Researcher: The target is an SMI1/KNR4 family protein from Flavobacteriaceae: MTAAEFKKEWKPDDFFGWTEFSPEQLKRTTLSVSTKDFLKGGFPENAAPFLSFGLGDFGGKFRTVSEYYNGYHSLGTDAGKYWVFGVDGAGNPICMDAGTNDRIVLLDHEDKFQLDSIINKNVAELARCLVAYKKINEQIRAEFGQRGIADAKYSPKHIAELQKAFQEINPDIFTESDFWRDSIDDLLQNC

The starting design is a 63-residue minibinder: SDKEEILEFAAELLSKGLTEKQMLDSFFDYIEENFDIDDLSEGQGDAVDFVVFQIFAFAKRRQ

Modelled complex:
Amino acid sequence: MTAAEFKKEWKPDDFFGWTEFSPEQLKRTTLSVSTKDFLKGGFPENAAPFLSFGLGDFGGKFRTVSEYYNGYHSLGTDAGKYWVFGVDGAGNPICMDAGTNDRIVLLDHEDKFQLDSIINKNVAELARCLVAYKKINEQIRAEFGQRGIADAKYSPKHIAELQKAFQEINPDIFTESDFWRDSIDDLLQNC
Amino acid sequence: SDKEEILEFAAELLSKGLTEKQMLDSFFDYIEENFDIDDLSEGQGDAVDFVVFQIFAFAKRRQ
């Protein structure tokens, strides 16, 4: 999936913004050319299942974990390689790990920003997974109304469609991504 | 903005020591009072789902 295809499939709306990363913002990072080229097309400000992206909470600037959190917490040795570009609902940073080919990781802000989970192997794969998640949420809303997810009105069949979509994106996703595996398990436990 | 108001309402809910069900019910009461819940845009529906997942994450961490 290209960055242009991502934005087209996402269909940005005035209610939730679309954030763009400038060449000037990206220039200071140690991210790969392919990662930078993808990010130049932008990213959603918010995405299910409670992920937020953008530099607004970070002073409009790409920073490593060591640069941003150095004054507040004891940091591990990999903190200089984690480029922050988002946050989850608990305040854990979402990072691109320049030490492992820009894979997407979630760090534990309560445990020295140690690796909490692996989300995706790169930003393009993350984008595909976010689109798939958005589409199943839209289907559940269409079938059961706005409380379809909150009241667990969906069935294992809906979740199987999401699992299939994730495996079409990456056949190994449930062994490589503890984040997406746990997300699927949580949805299945509710239905 | 509507986005800011929804997110501020959600943050206040999380501070009140409510159960998961109470947070969800209060949030949907807010949405029903301020929006046409039967005719939300795709973006408004995505915002509603975002807050639902926020409530799930917060309730799970309290366990």

How does it sit?

Modeller: Mostly on its third helix. Binder Phe50 and Phe53 cover a largely nonpolar patch around target Ala47 to Phe50, while binder Asp46 and Asp49 pair with target Arg141. The first helix meets target Phe15 and Phe16, and the second reaches Gln146, Arg147 and Ala150. Every structure and effect on binding here is computed, not measured.

Researcher: The first candidate puts valine in place of Phe50, which touches target Phe16, Asn46, Ala47 and Phe50, and tyrosine in place of Val52, against target Ala150. Does predicted binding improve?

Modeller: No, it regresses sharply, and no reliable bound arrangement emerges. Removing a central ring and crowding a small site could each contribute.

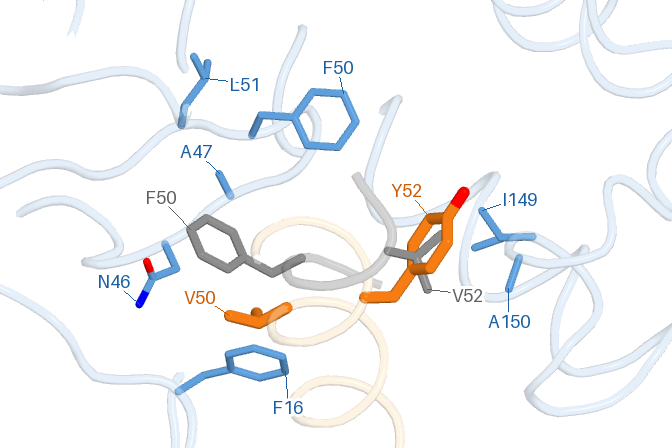
Valine at 50 and tyrosine at 52 near target Phe50 and Ala150, with old side chains gray, new ones orange and target residues blue. The close-ups each come from a single predicted structure, whose polar contacts are dashed; the discussion ignores those that don't recur across predictions.

Researcher: Does proline in place of loop residue Ser41, which grazes target Asp13, sacrifice binding strength?

Modeller: Yes, predicted strength drops. Proline makes no lasting target contact, and its rigidity may disturb the turn into the third helix.

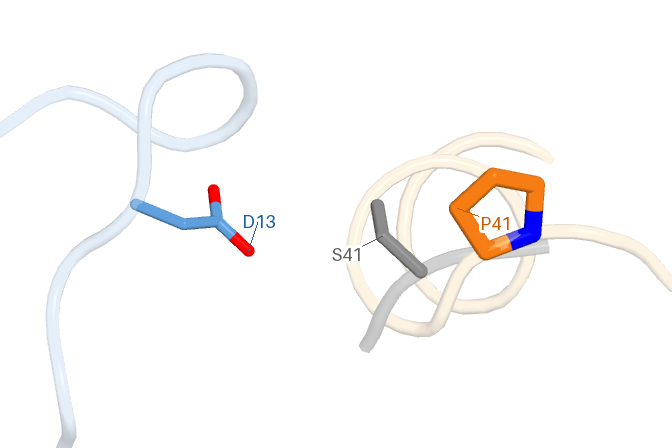
Proline in place of Ser41, with target Asp13.

Researcher: Next come glutamate in place of Asp2, on target Phe15; alanine in place of Gly45, whose backbone bonds to target Arg141; and tyrosine in place of Phe53, on target Ala48, Pro49, Tyr133 and Ile149. How does this compare?

Modeller: It is predicted to bind better and becomes the working design. Glu2 stays on Phe15, Ala45 rests against Arg141, and Tyr53 keeps the ring's contacts while hydrogen-bonding to target Asn137. That bond plausibly helps, though the edits aren't separated.

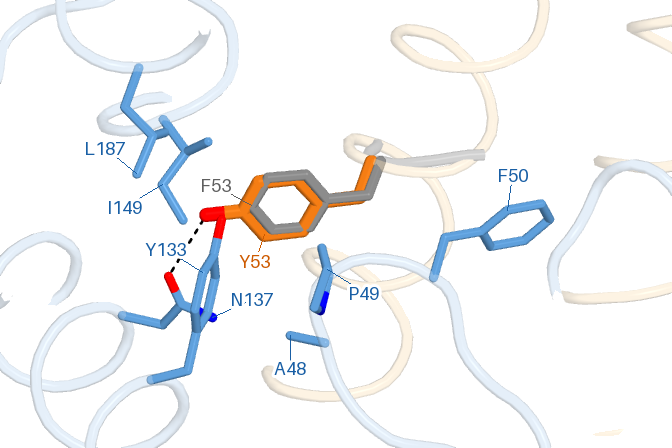
Tyrosine in place of Phe53 among target Pro49, Tyr133, Asn137 and Ile149.

Researcher: Is threonine in place of Val52, on target Ala150, an improvement alongside glutamine in place of Tyr53, which fills that pocket?

Modeller: No, it is a large predicted regression. Thr52 still meets Ala150, but Gln53 leaves the pocket's contacts behind and touches only target Phe50. Both edits add polarity where nonpolar packing seems wanted.

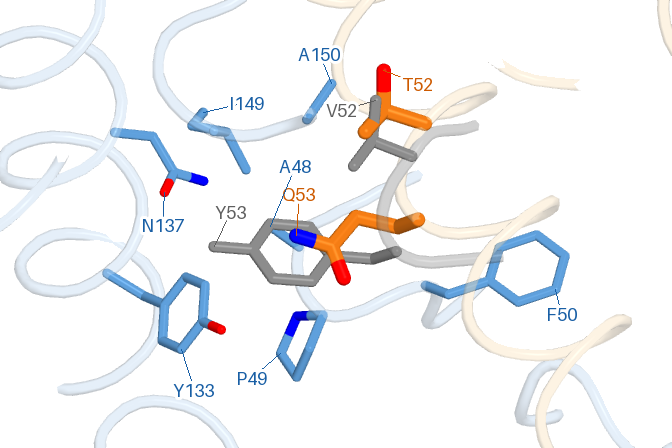
Threonine at 52 and glutamine at 53 near target Phe50, Tyr133 and Ala150.

Researcher: Does glutamine in place of Asp25, the salt-bridge partner of target Arg147, cost strength?

Modeller: No, predicted strength is preserved, and the working design stays. Gln25 finds no steady partner, while binder Asp49 gains a hydrogen bond to target Gln146. The bridge appears dispensable.

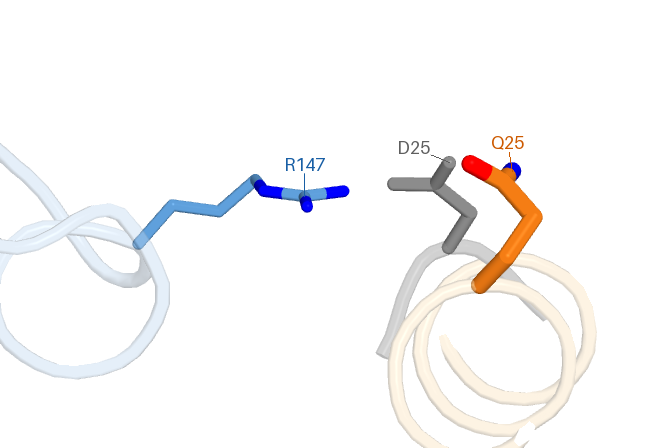
Glutamine in place of Asp25, with target Arg147.

Researcher: With lysine in place of Ala57, which just brushes target Phe50, how does the binder compare?

Modeller: It binds comparably in the prediction, so Ala57 remains. Lysine lies against Phe50, but the extra contact brings no evident benefit.

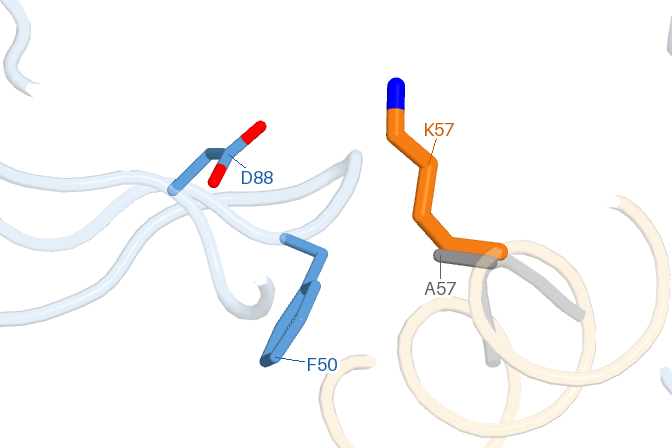
Lysine in place of Ala57 near target Phe50 and Asp88.

Researcher: Take isoleucine in place of Gly43, whose backbone bonds to target Asp13; isoleucine in place of Asp49, on target Arg141 and Ile149; and alanine in place of Val52, on target Ala150. An improvement?

Modeller: No, a severe predicted regression, with no dependable placement on the target. Bulk near the turn, a lost charge pair and thinner packing are all possible causes.

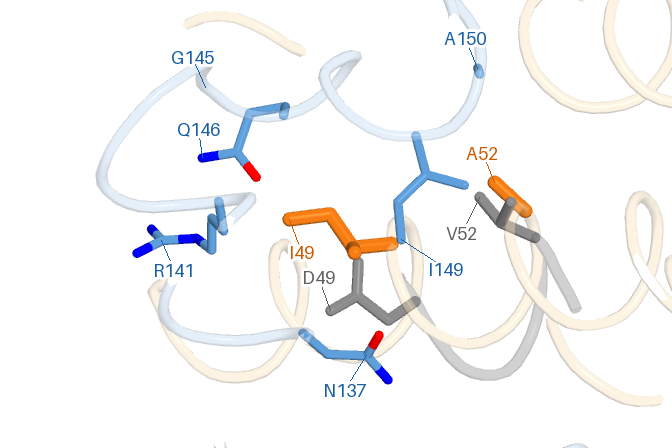
Isoleucine at 49 and alanine at 52 near target Arg141, Ile149 and Ala150.

Researcher: Does leucine in place of binder Ala47, which sits on target Phe15 and Phe16, sacrifice strength?

Modeller: No, predicted strength improves, and Leu47 joins the working design. Yet it only skims those rings, and binder Lys3 and Phe50 leave Phe16. Binder Asp49 bonds to target Gln146, but does so in the Gln25 candidate without benefit, so the contacts don't explain the gain.

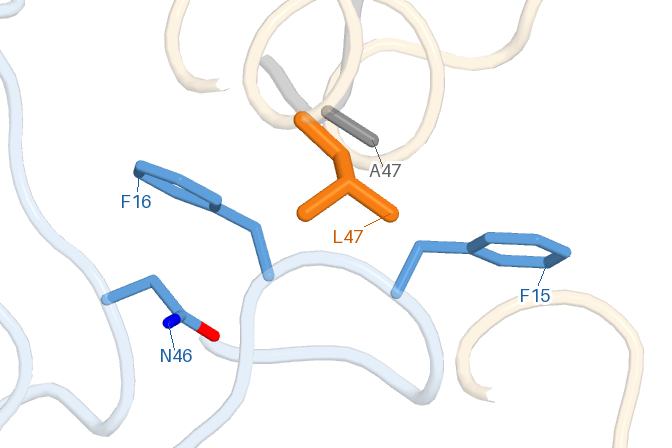
Leucine in place of Ala47 beside target Phe15, Phe16 and Asn46.

Researcher: How does the binder fare with asparagine in place of Ser41, grazing target Asp13, and histidine in place of Ala45, against target Arg141 and backbone-bonded to Gln146?

Modeller: It is predicted to bind worse. Asn41 brushes Asp13 and Phe15. His45 adds packing and a hydrogen bond with Gln146, but binder Leu40 loses that residue, perhaps crowded out.

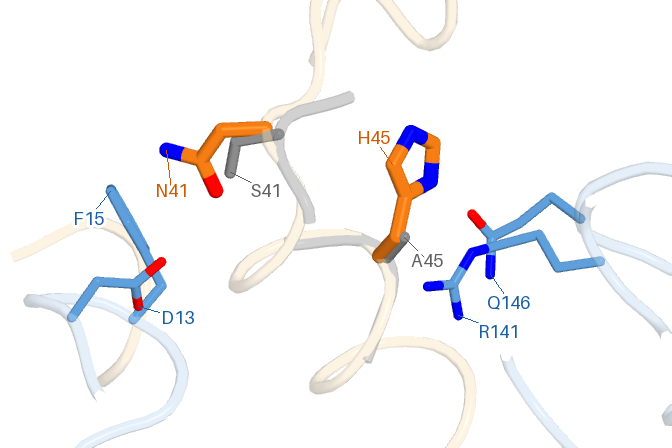
Asparagine at 41 and histidine at 45 near target Asp13, Arg141 and Gln146.

Researcher: Does binding improve with isoleucine in place of Phe28, which spans target Gln146, Arg147 and Ala150, and lysine in place of Arg61, on target Ala90?

Modeller: No, the prediction is a regression. Lys61 keeps Ala90, but Ile28 reaches only Arg147, and binder Leu24 loses Ala150. Reduced coverage there is the likelier cause.

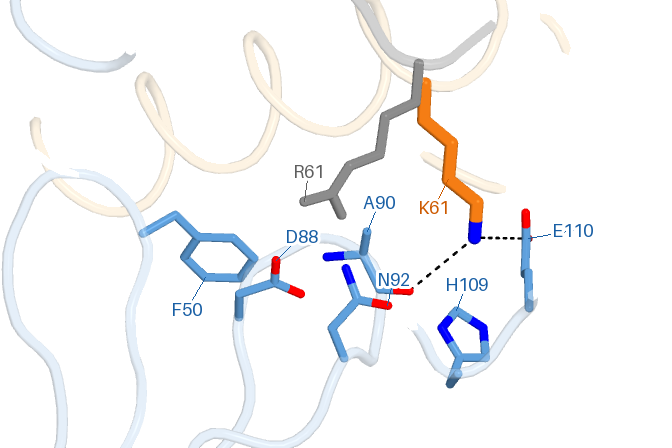
Lysine in place of Arg61 near target Asp88 and Ala90.

Researcher: Now tyrosine in place of Lys3, which meets target Phe15, Glu45 and Asn46; serine in place of Phe28, on that same three-residue patch; and phenylalanine in place of Gln54, on target Phe50. Is strength sacrificed?

Modeller: Yes, heavily, by prediction. Tyr3 keeps Phe15 and Asn46 but cannot form the salt bridge with Glu45. Ser28 touches only Arg147, and Phe54 shifts to target Gly89. Any of these could matter.

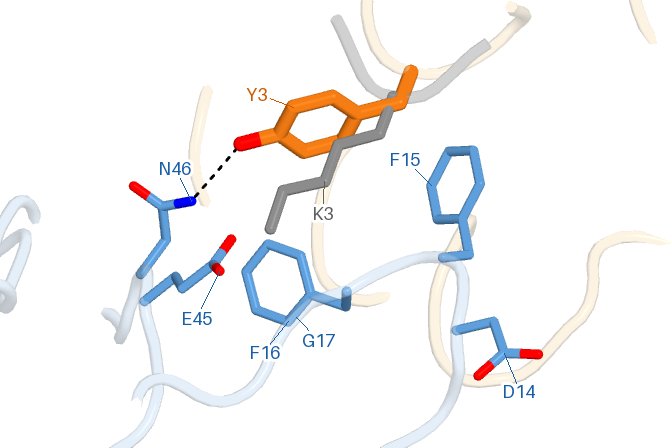
Tyrosine in place of Lys3 near target Phe15, Glu45 and Asn46.

Researcher: How about glutamate in place of Lys3, paired with target Glu45; arginine in place of Gln44, on target Phe15; and valine in place of Ala45, against target Arg141?

Modeller: Predicted binding is much worse than the working design's. Glu3 brings a like charge toward Glu45, Arg44 moves to target Phe16, and Val45 hardly reaches Arg141. Binder Glu2 and Ile6 also lose Phe15, so repulsion may be displacing the first helix.

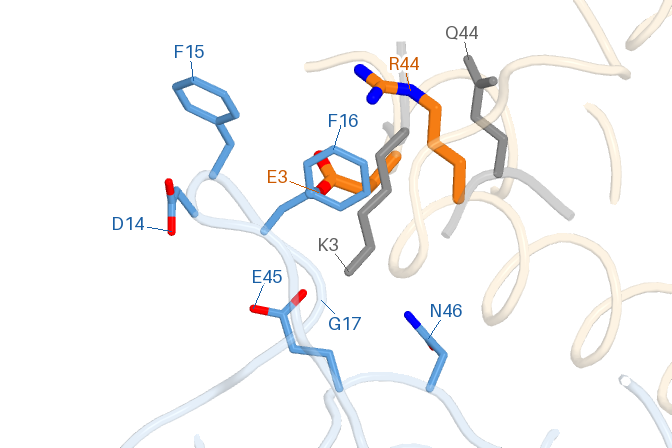
Glutamate at 3 and arginine at 44 near target Phe15, Phe16 and Glu45.

Researcher: Is serine in place of Tyr53, the pocket residue bonded to target Asn137, an improvement?

Modeller: No, a predicted regression. Serine touches target Ala48, Pro49 and Phe50, bonding to the last one's backbone, but loses Tyr133, Asn137 and Ile149. This lone edit suggests a hydroxyl needs the ring's bulk and reach.

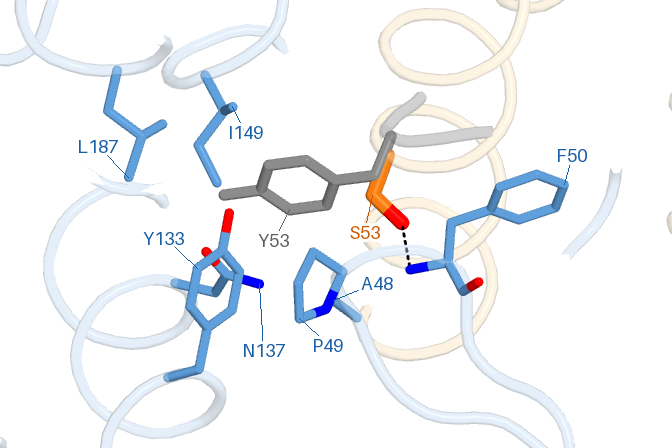
Serine in place of Tyr53 among target Pro49, Phe50, Tyr133 and Asn137.

Researcher: Is strength lost with lysine in place of Glu32, which has no stable target contact, and asparagine in place of Gln54, on target Phe50?

Modeller: No, predicted strength improves, and both enter the working design. Lys32 stays clear of the target and Asn54 still meets Phe50, so the contacts leave the gain unexplained.

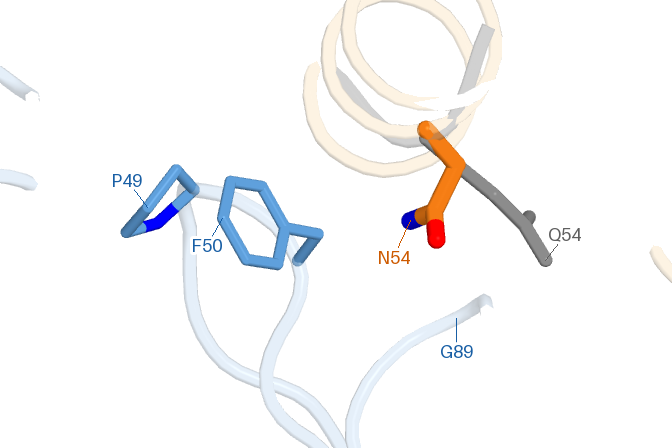
Asparagine in place of Gln54 near target Pro49, Phe50 and Gly89.

Researcher: How does the binder compare with alanine in place of Phe9, which has no regular target partner, and glycine in place of Ala45, touching target Arg141 and Gln146?

Modeller: Comparably, by prediction, so neither is kept. Ala9 stays off the target, and Gly45 bonds to Arg141 through its backbone. Either small residue seems acceptable at 45.

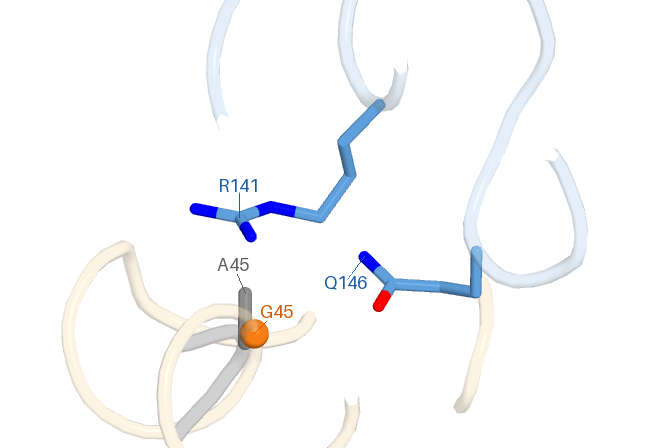
Glycine in place of Ala45 beside target Arg141 and Gln146.

Researcher: Which design is best overall?

Modeller: The one carrying Glu2, Lys32, Ala45, Leu47, Tyr53 and Asn54: SEKEEILEFAAELLSKGLTEKQMLDSFFDYIKENFDIDDLSEGQADLVDFVVYNIFAFAKRRQ

It is predicted to bind far better than the start, with a confidently modelled interface.

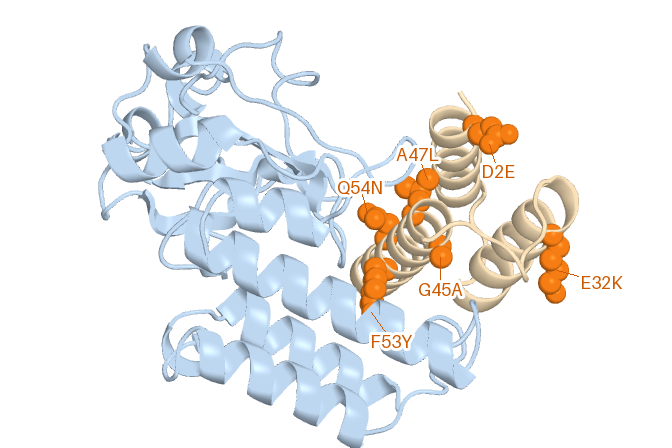
The final complex, with the target pale blue, the binder pale orange and changed side chains as orange spheres.

Researcher: What does this target want from a binder?

Modeller: The predictions favor an aromatic at binder position 53, with tyrosine reaching target Asn137, and leucine over alanine at 47. Evidence from combined edits supports keeping Phe50 and Val52 in the nonpolar center, Phe28 over target Gln146 to Ala150, Lys3 facing target Glu45, and Asp49 on target Arg141. It also favors small residues at 43 and 45, and asparagine at 54 alongside Lys32. Positions 25 and 57 look more forgiving. The predictions disfavor proline at 41, negative charge at 3, and shrinking the aromatic side chains that carry the interface.